User: What surface does this nanobody cover on its target, an SKP1-like protein from flowering plants?

Target: MATEKKMITLKSADGEIFEVEEAVALESQTIKHMAEDDCVDNAIPLPNVESHVLAKVIEYCRKHVELAANDENKDTVKEFNDDFVNEIKADQSVLFDTILAANYLNIKSLLDLTCQTVADMIKGKAPEEIRKTFNIHNDFTPEEEAEIRKENEWAFE

Starting nanobody: QWQLVESGGGLVQAGGSLRLSCTASGFDHQIIFRGWYRQTAGNEREWVAFIILGVYVLYADSVKGRFTISRDNAKNTVYLQMNSLKPEDTAVYYCATLSVGRNGSRLLRLYWGQGTPVTVSS

The predicted pose of the binder on its target:
């Protein structure tokens, strides 16, 4: 396609520039409102989204825009979503960065997908099991830990 | 420093309603989910309801259809509306949060409040 002229320029929190098709960018209601409020001649700054996370979000949105054009792609969408979830849940920092980015950018389908992932990981778990599931480390000083234990005594039983 | 404050517990007759509140303050972390656990005397703690980023809600089967979790971001508060209360809902209700640091550490933190007692008389 030699004539894709509707591009939106995004600037990540760490200064990386992303050029994306308008349809892909407008999967984000936040970007949509920013584009409607102002001219899009300049890069739209995304001060809460780092470049490595923005790349994952754009990958998701681009794939979904591409696959939505053909109803025959529904099984492929499910396969993509399953692979995407498995990839991000393997690294908890990526998982939570992605959920926070989906929330900030108001991308409903991605937010639903990532929140469902977290919900499945926490459903039915006691507090200490949640700590193990998310690899929550105890890096507080002994004094800090003692104070936290007083305030959350049942969570450490 | 940070606090989680539960309120709204009390004594109520079976079939009645209560609204619990959990207000977070002093957090320099981004809160991922907030929710409720409960504990009856001599029993294990059980989860009740969670809200993730204010959009995804999850309920234990024992409370589904009777309890509703909601939020007020301006007050940084999560509510648990408990309707059609039963004596078996008698417990101490604890607010919980999962949060992530904003100072570059990306460490996940799990916090709990002191609890608010709910008694449902038959």
């Amino acid at each position: 396609m030699a004539t894709e002229k509707k591009m939106i320029t995004l600037k990540s929190a760490d200064g990386e520039i992303f050029e994306v098709e308008e349809a892909v960018a407008l999967e984000s209601q936040t970007i949509k409102h920013m584009a409607e409020d102002d001219c899009v001649d300049n890069a739209i700054p995304l001060p809460n989204v780092e470049s490595h996370v923005l790349a994952k979000v754009i990958e998701y949105c681009r794939k979904h825009v591409e696959l939505a054009a053909n109803d025959e792609n529904k099984d492929t969408v499910k396969e993509f979503n399953d692979d995407f979830v498995n990839e991000i849940k393997a690294d908890q920092s990526v998982l939570f960065d992605t959920i926070l980015a989906a929330n900030y950018l108001n991308i409903k389908s991605l937010l639903d997908l990532t929140c469902q992932t977290v919900a499945d990981m926490i459903k039915g778990k006691a507090p200490e099991e949640i700590r193990k599931t998310f690899n929550i480390h105890n890096d507080f000083t002994p004094e800090e830990e003692a104070e936290i234990r007083k305030e959350n005594e049942w969570a450490f039983e | 420093q940070w606090q989680l404050v539960e309120s709204g517990g009390g004594l109520v007759q079976a079939g009645g309603s209560l609204r619990l509140s959990c207000t977070a303050s002093g957090f320099d972390h981004q809160i991922i989910f907030r929710g409720w656990y409960r504990q009856t005397a001599g029993n294990e703690r059980e989860w009740v309801a969670f809200i993730i980023l204010g959009v995804y809600v999850l309920y234990a089967d024992s409370v589904k259809g009777r309890f509703t979790i909601s939020r007020d971001n301006a007050k940084n508060t999560v509510y648990l509306q408990m309707n059609s209360l039963k004596p078996e809902d008698t417990a101490v209700y604890y607010c919980a949060t999962l949060s992530v640091g904003r100072n570059g550490s990306r460490l996940l933190r799990l916090y709990w409040g002191q609890g608010t007692p709910v008694t449902v008389s038959s």

Reply: It covers a mostly helical, hydrophobic surface with charged edges. CDR1 and CDR3 meet around the target's Phe96, CDR2 lies along the helix bearing Cys115 and Ala119, and the framework reaches target Pro127. Numbering is sequential along each chain, not an antibody scheme. All structures and binding effects here are computed, not measured.

User: Taking the start as the reference, what do the binder mutations Arg106 to Val and Leu108 to Met do?

Reply: The pair ranks about the same and is dropped, since only an improvement replaces the reference. Val106 gives up the salt bridge to target Asp97, while Met108 keeps leucine's hydrophobic partners. The pose shifts and binder Val100 meets target Phe96, which may compensate.

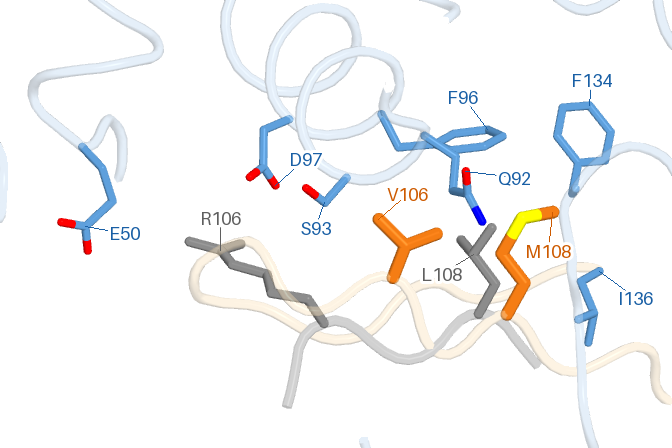
Arg106 to Val and Leu108 to Met, with old side chains gray, new ones orange, and target residues including Phe96 and Asp97 blue. Only one of the repeated predictions is pictured each time, with dashes for its possible hydrogen bonds; the description keeps to bonds found in a majority of the models.

User: What about Ile32 to Met with Phe33 to Asn?

Reply: That design is predicted to bind more weakly. Ile32 rests against target Phe96 and Leu100, and Phe33 against target Ile122. Met32 finds no lasting partner and the polar Asn33 only grazes Phe96, so lost hydrophobic packing is a likely cause.

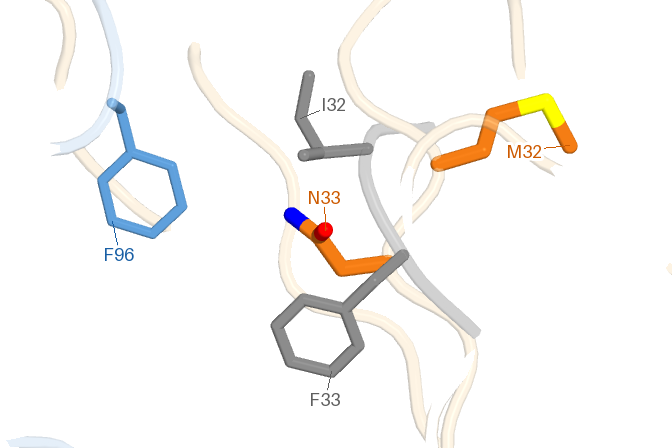
Ile32 to Met and Phe33 to Asn near target Phe96, with the old binder laid onto the new pose.

User: And Phe50 to Tyr with Arg109 to Lys?

Reply: Predicted affinity is essentially unchanged. Both mutations conserve chemistry and contacts: an aromatic ring still meets target Ile122, and a long, basic side chain still lies against target Phe140.

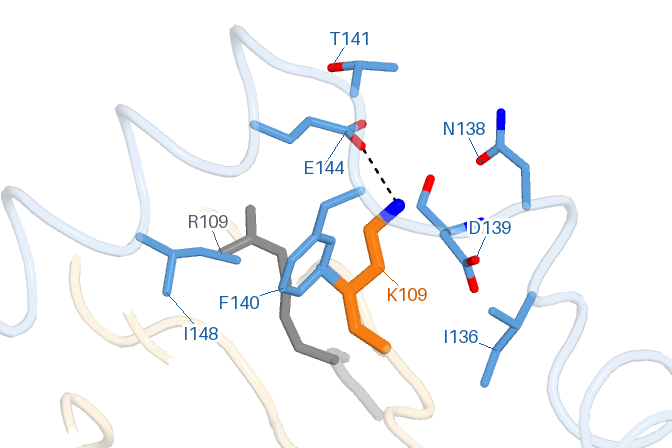
Arg109 to Lys beside target Asp139 and Phe140.

User: How do Val100 to Leu and Leu108 to Ile fare?

Reply: They come out level in the prediction. At binder position 100, leucine only skims the target, as valine does. Ile108 keeps target Phe96 and Ile136 but exchanges Phe134 for Gln92.

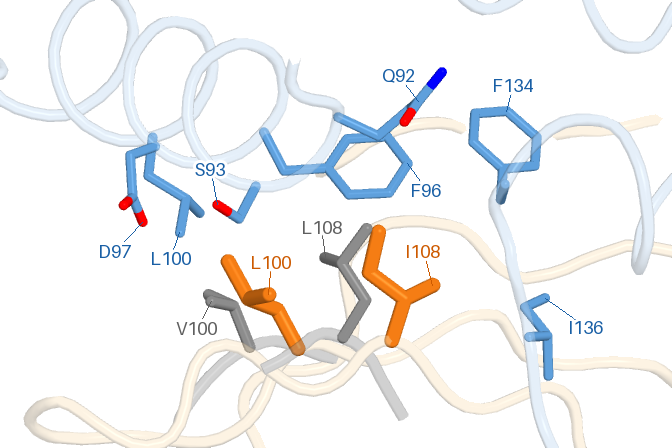
Val100 to Leu and Leu108 to Ile near target Gln92, Phe96 and Ile136.

User: What happens with Leu53 to Asn and Arg109 to Leu?

Reply: This step is expected to reduce affinity. Asn53 retains leucine's contacts with target Ile99 and Asn103, but burying a polar amide there may be costly. Leu109 leaves target Phe140, which binder Tyr111 picks up. The two effects cannot be separated.

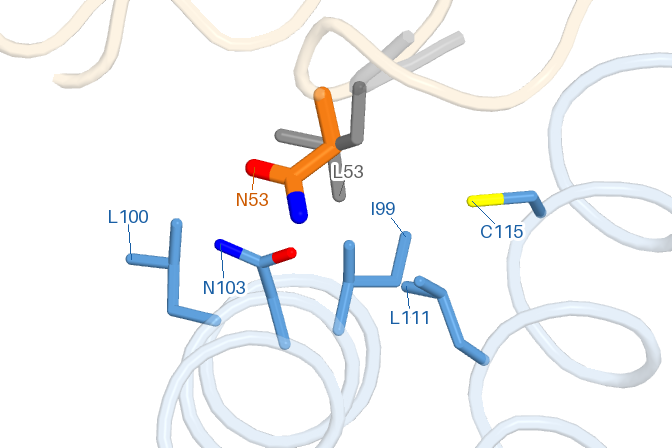
Leu53 to Asn beside target Ile99 and Asn103.

User: Ile32 to Leu and Leu58 to Phe?

Reply: The ranking hardly moves. Leu32 covers target Phe96 and Leu100 as isoleucine does. Phe58 stays on target Ala119 but trades Lys123 for Gln116. Elsewhere, new packing may offset the hydrogen bonds that binder Tyr37 and Tyr56 lose.

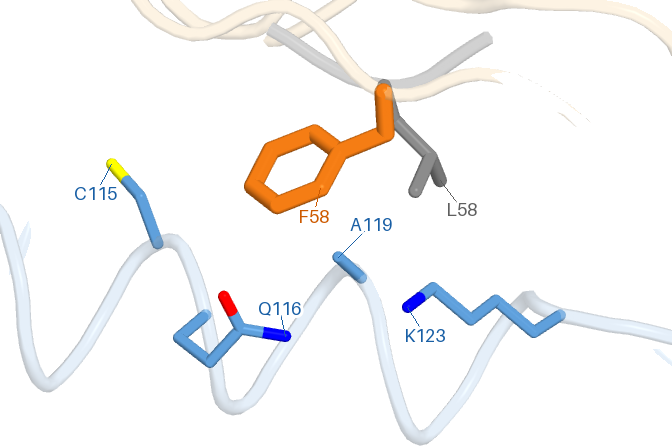
Leu58 to Phe near target Gln116, Ala119 and Lys123.

User: What about Leu58 to Gln with Leu110 to Asp?

Reply: The design is predicted to bind about as tightly as the reference. Gln58 loosens the contact with target Ala119 and Lys123. Asp110 loses packing against target Pro127 and Ile130 and a backbone hydrogen bond to Arg131, but its salt bridge with that arginine may repay the loss.

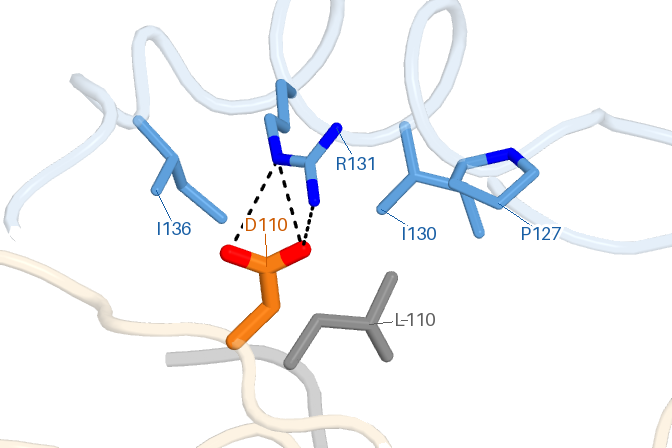
Leu110 to Asp among target Pro127, Ile130 and Arg131.

User: And Ile32 to Glu with Leu98 to Met?

Reply: They rank alongside the reference. Glu32 lets go of target Phe96 and Leu100, and residue 98 moves from target Phe96 and Phe134 to Ile122. Binder Ile31 takes over the patch that Ile32 vacates, which may explain why a charge is tolerated.

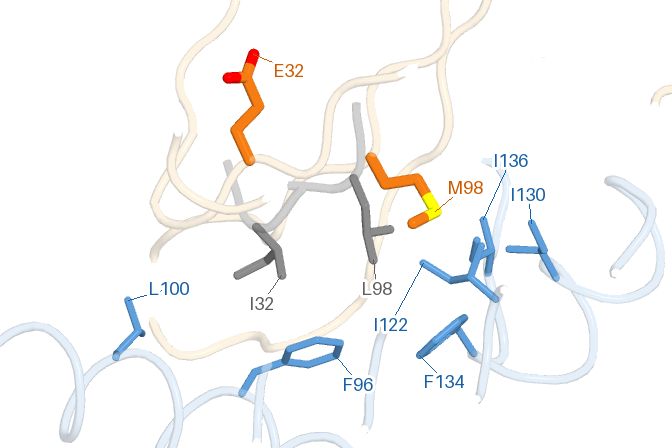
Ile32 to Glu and Leu98 to Met near target Phe96, Leu100 and Ile122.

User: How about Leu53 to Ile and Leu110 to Glu?

Reply: Little change in affinity is expected. Ile53 keeps target Ile99 and Asn103 and adds Leu111 and Cys115. Glu110, like aspartate, trades leucine's contacts with target Pro127 and Ile130 for a salt bridge to Arg131. The shifted pose also brings like charges together, perhaps cancelling any gain.

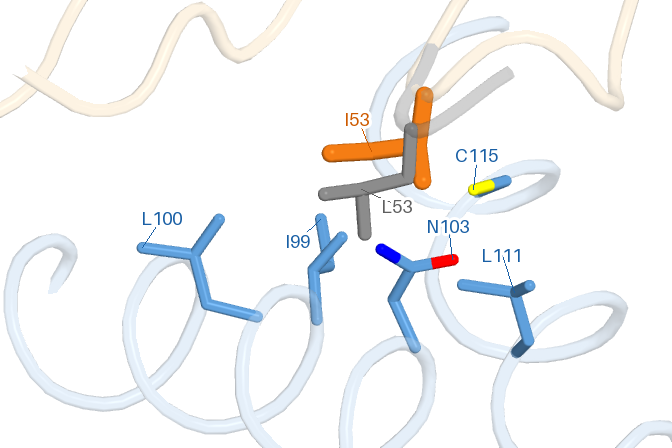
Leu53 to Ile among target Ile99, Leu111 and Cys115.

User: Ile52 to Val and Arg109 to Ile?

Reply: This step ends level in the prediction. The shorter Val52 keeps target Cys115 but loses Val118 and Ala119, and Ile109 leaves target Phe140. Neighbours may fill in, as binder Phe50 now reaches Ala119.

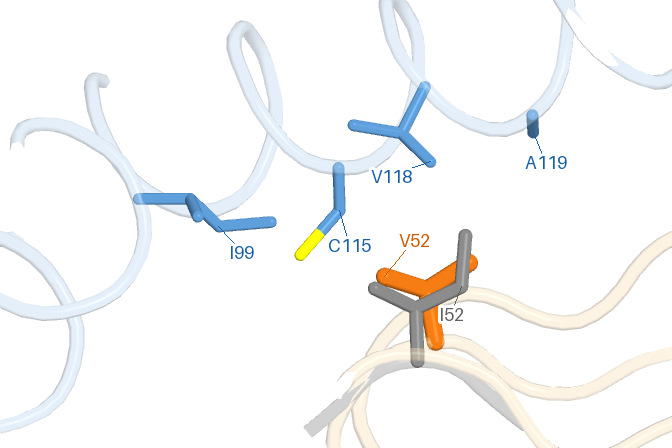
Ile52 to Val beside target Cys115, Val118 and Ala119.

User: What do Ile32 to Trp and Leu110 to Tyr do?

Reply: Together they rank worse. Both rings keep their predecessors' packing partners, but residue 110 loses its backbone hydrogen bond to target Arg131. Binder Gln30 also leaves target Leu100, and binder Tyr37 loses its hydrogen bond. Both bonds disappear in neutral steps too, so the added bulk may be the problem.

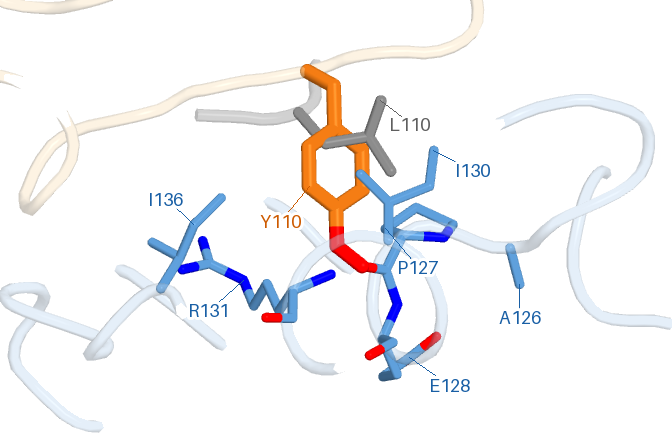
Leu110 to Tyr near target Pro127, Ile130 and Arg131.

User: And Val100 to Tyr with Leu107 to Arg?

Reply: This design is predicted to bind far more tightly and becomes the reference. Binder Val100 only brushes target Leu100, whereas tyrosine lies against target Phe96, Asp97 and Leu100 and hydrogen-bonds to Asp97 and the Ser93 backbone. A ring tipped with a hydroxyl suits this partly greasy, partly polar patch. Leu107 hardly reaches the target, while Arg107 forms a salt bridge with its Glu144. Either mutation, or both, could drive the gain.

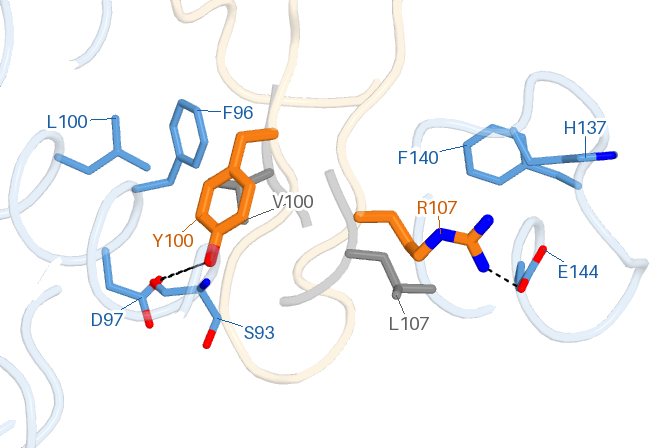
Val100 to Tyr and Leu107 to Arg with target Ser93, Phe96, Asp97 and Glu144.

User: From there, what about Tyr56 to Val and Arg109 to Leu?

Reply: They rank about even with the new reference. Val56 keeps tyrosine's packing against target Cys115, Gln116 and Ala119. Leu109 gives up target Phe140 and Ile148 with no net penalty, hinting that Asn53 is the liability in its earlier pairing.

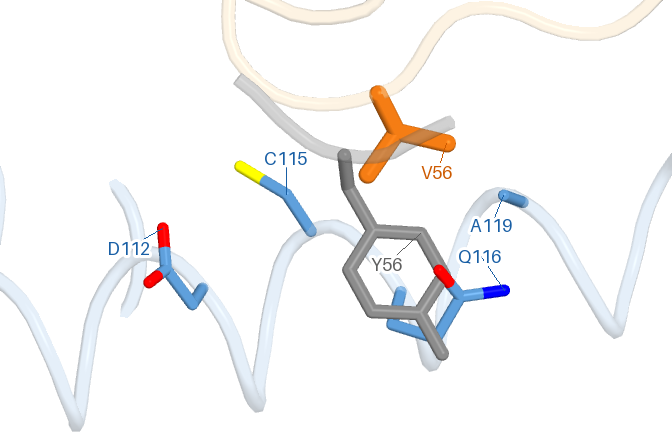
Tyr56 to Val beside target Cys115, Gln116 and Ala119.

User: Gly101 to Tyr and Arg106 to Glu?

Reply: The pair comes out behind in the prediction. Arg106's salt bridges to target Glu50 and Asp97 give way to a hydrogen bond from Glu106 to target His137. Since valine is tolerated there earlier, charge repulsion may matter more than the lost bridges. Residue 101 has no stable contact either way, though replacing glycine could strain the loop.

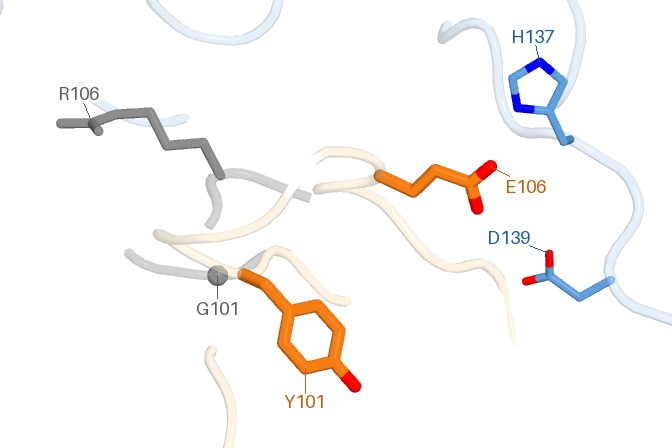
Gly101 to Tyr and Arg106 to Glu with target His137 and Asp139, the old binder laid onto the new pose.

User: How do binder Asn103 to Arg and Leu108 to Ser fare?

Reply: They are expected to enhance affinity, and both join the reference. Their own contacts do not explain why: residue 103 goes from grazing target Glu50 to having no regular partner, and Ser108 keeps target Ile136 but loses Phe96 and Phe134. The shifted pose may help, as binder Phe33 gains target Val118 and Phe134, and binder Tyr37 regains its hydrogen bond to the backbone of target Lys125.

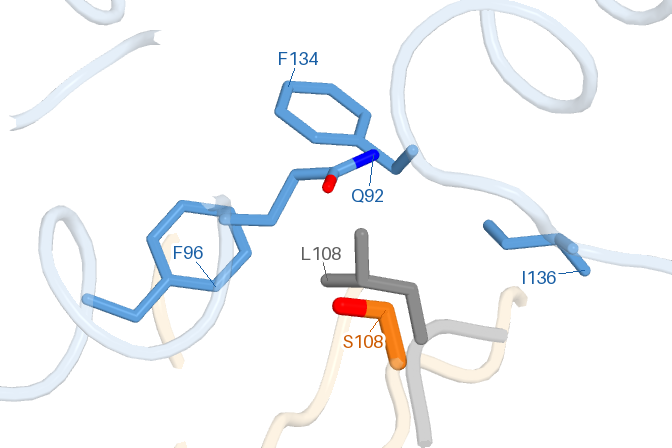
Leu108 to Ser near target Phe96, Phe134 and Ile136.

User: What about Leu58 to Ile with Arg109 to Gln?

Reply: Predicted binding stays much the same. Ile58 keeps target Ala119 and Lys123 and adds Ile122. Gln109 exchanges packing against target Phe140 for a hydrogen bond to Asp139.

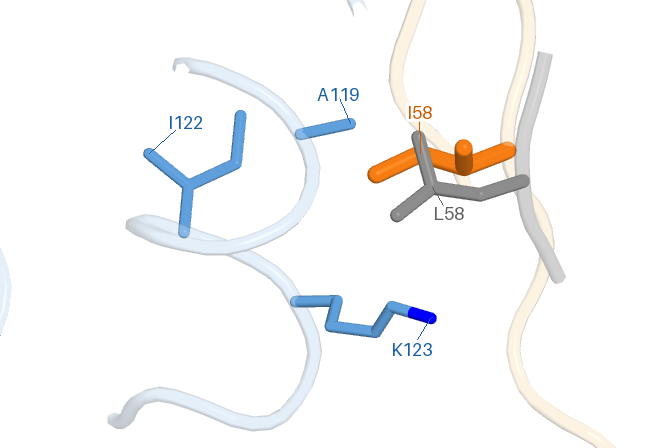
Leu58 to Ile beside target Ala119, Ile122 and Lys123.

User: And Phe33 to Val with Arg109 to Phe?

Reply: This step ranks on a par with the reference. Val33 loses target Val118 and Phe134 but holds Ile122, so a small hydrophobic residue may suffice. Phe109 leaves target Phe140 and makes only glancing contacts.

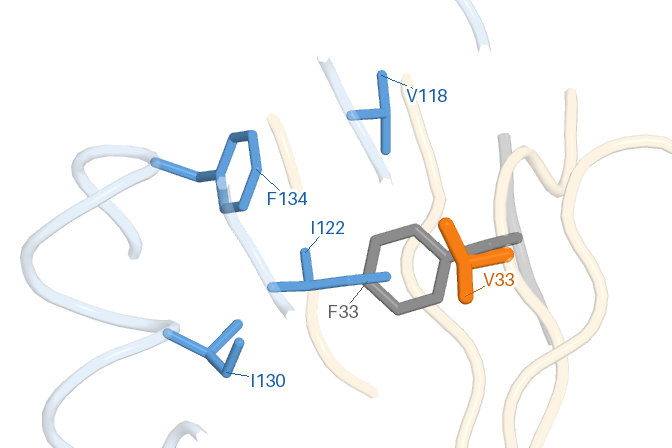
Phe33 to Val among target Val118, Ile122 and Phe134.

User: Which design is best overall?

Reply: The one carrying Val100 to Tyr, Asn103 to Arg, Leu107 to Arg and Leu108 to Ser, all in CDR3. It ranks far better than the start, and its interface is predicted with confidence.

Final nanobody: QWQLVESGGGLVQAGGSLRLSCTASGFDHQIIFRGWYRQTAGNEREWVAFIILGVYVLYADSVKGRFTISRDNAKNTVYLQMNSLKPEDTAVYYCATLSYGRRGSRRSRLYWGQGTPVTVSS

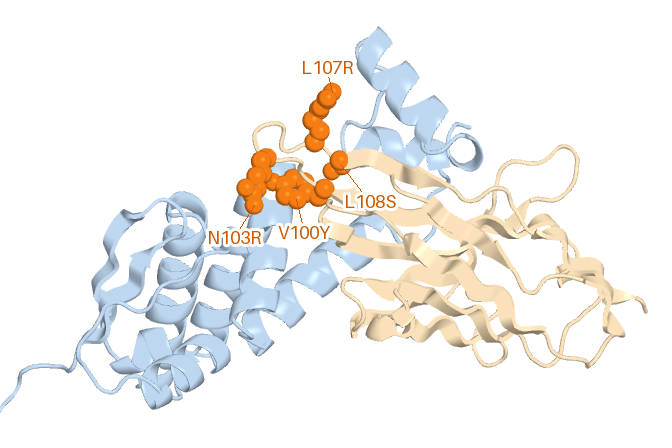
The final complex, with the target pale blue, the binder pale orange and the mutated side chains as orange spheres.

User: So what does this target want from a binder?

Reply: The predictions favor a hydrophobic core with polar anchors at its edge. Binder Ile32, Phe33 and Leu98 cover the patch around target Phe96, Ile122 and Phe134. Nonpolar or aromatic residues at binder positions 50, 52, 53, 56 and 58 line the neighbouring helices, while framework Tyr37 and Trp112 meet target Pro127.

The largest predicted gain pairs Tyr100, which both packs and hydrogen-bonds, with Arg107, whose acidic partner in the final design is target Asp139. Binder Arg106 likewise complements target Glu50 and Asp97. Arg103 and Ser108 are favored as a pair, and binder positions 58 and 109 accept varied side chains.

The predictions disfavor stripping the hydrophobic contacts from binder positions 32 and 33 together, a polar residue at 53, large rings at both 32 and 110, and an acid at 106 alongside tyrosine at 101. Each warning rests on paired mutations, so blame for any single residue remains an inference.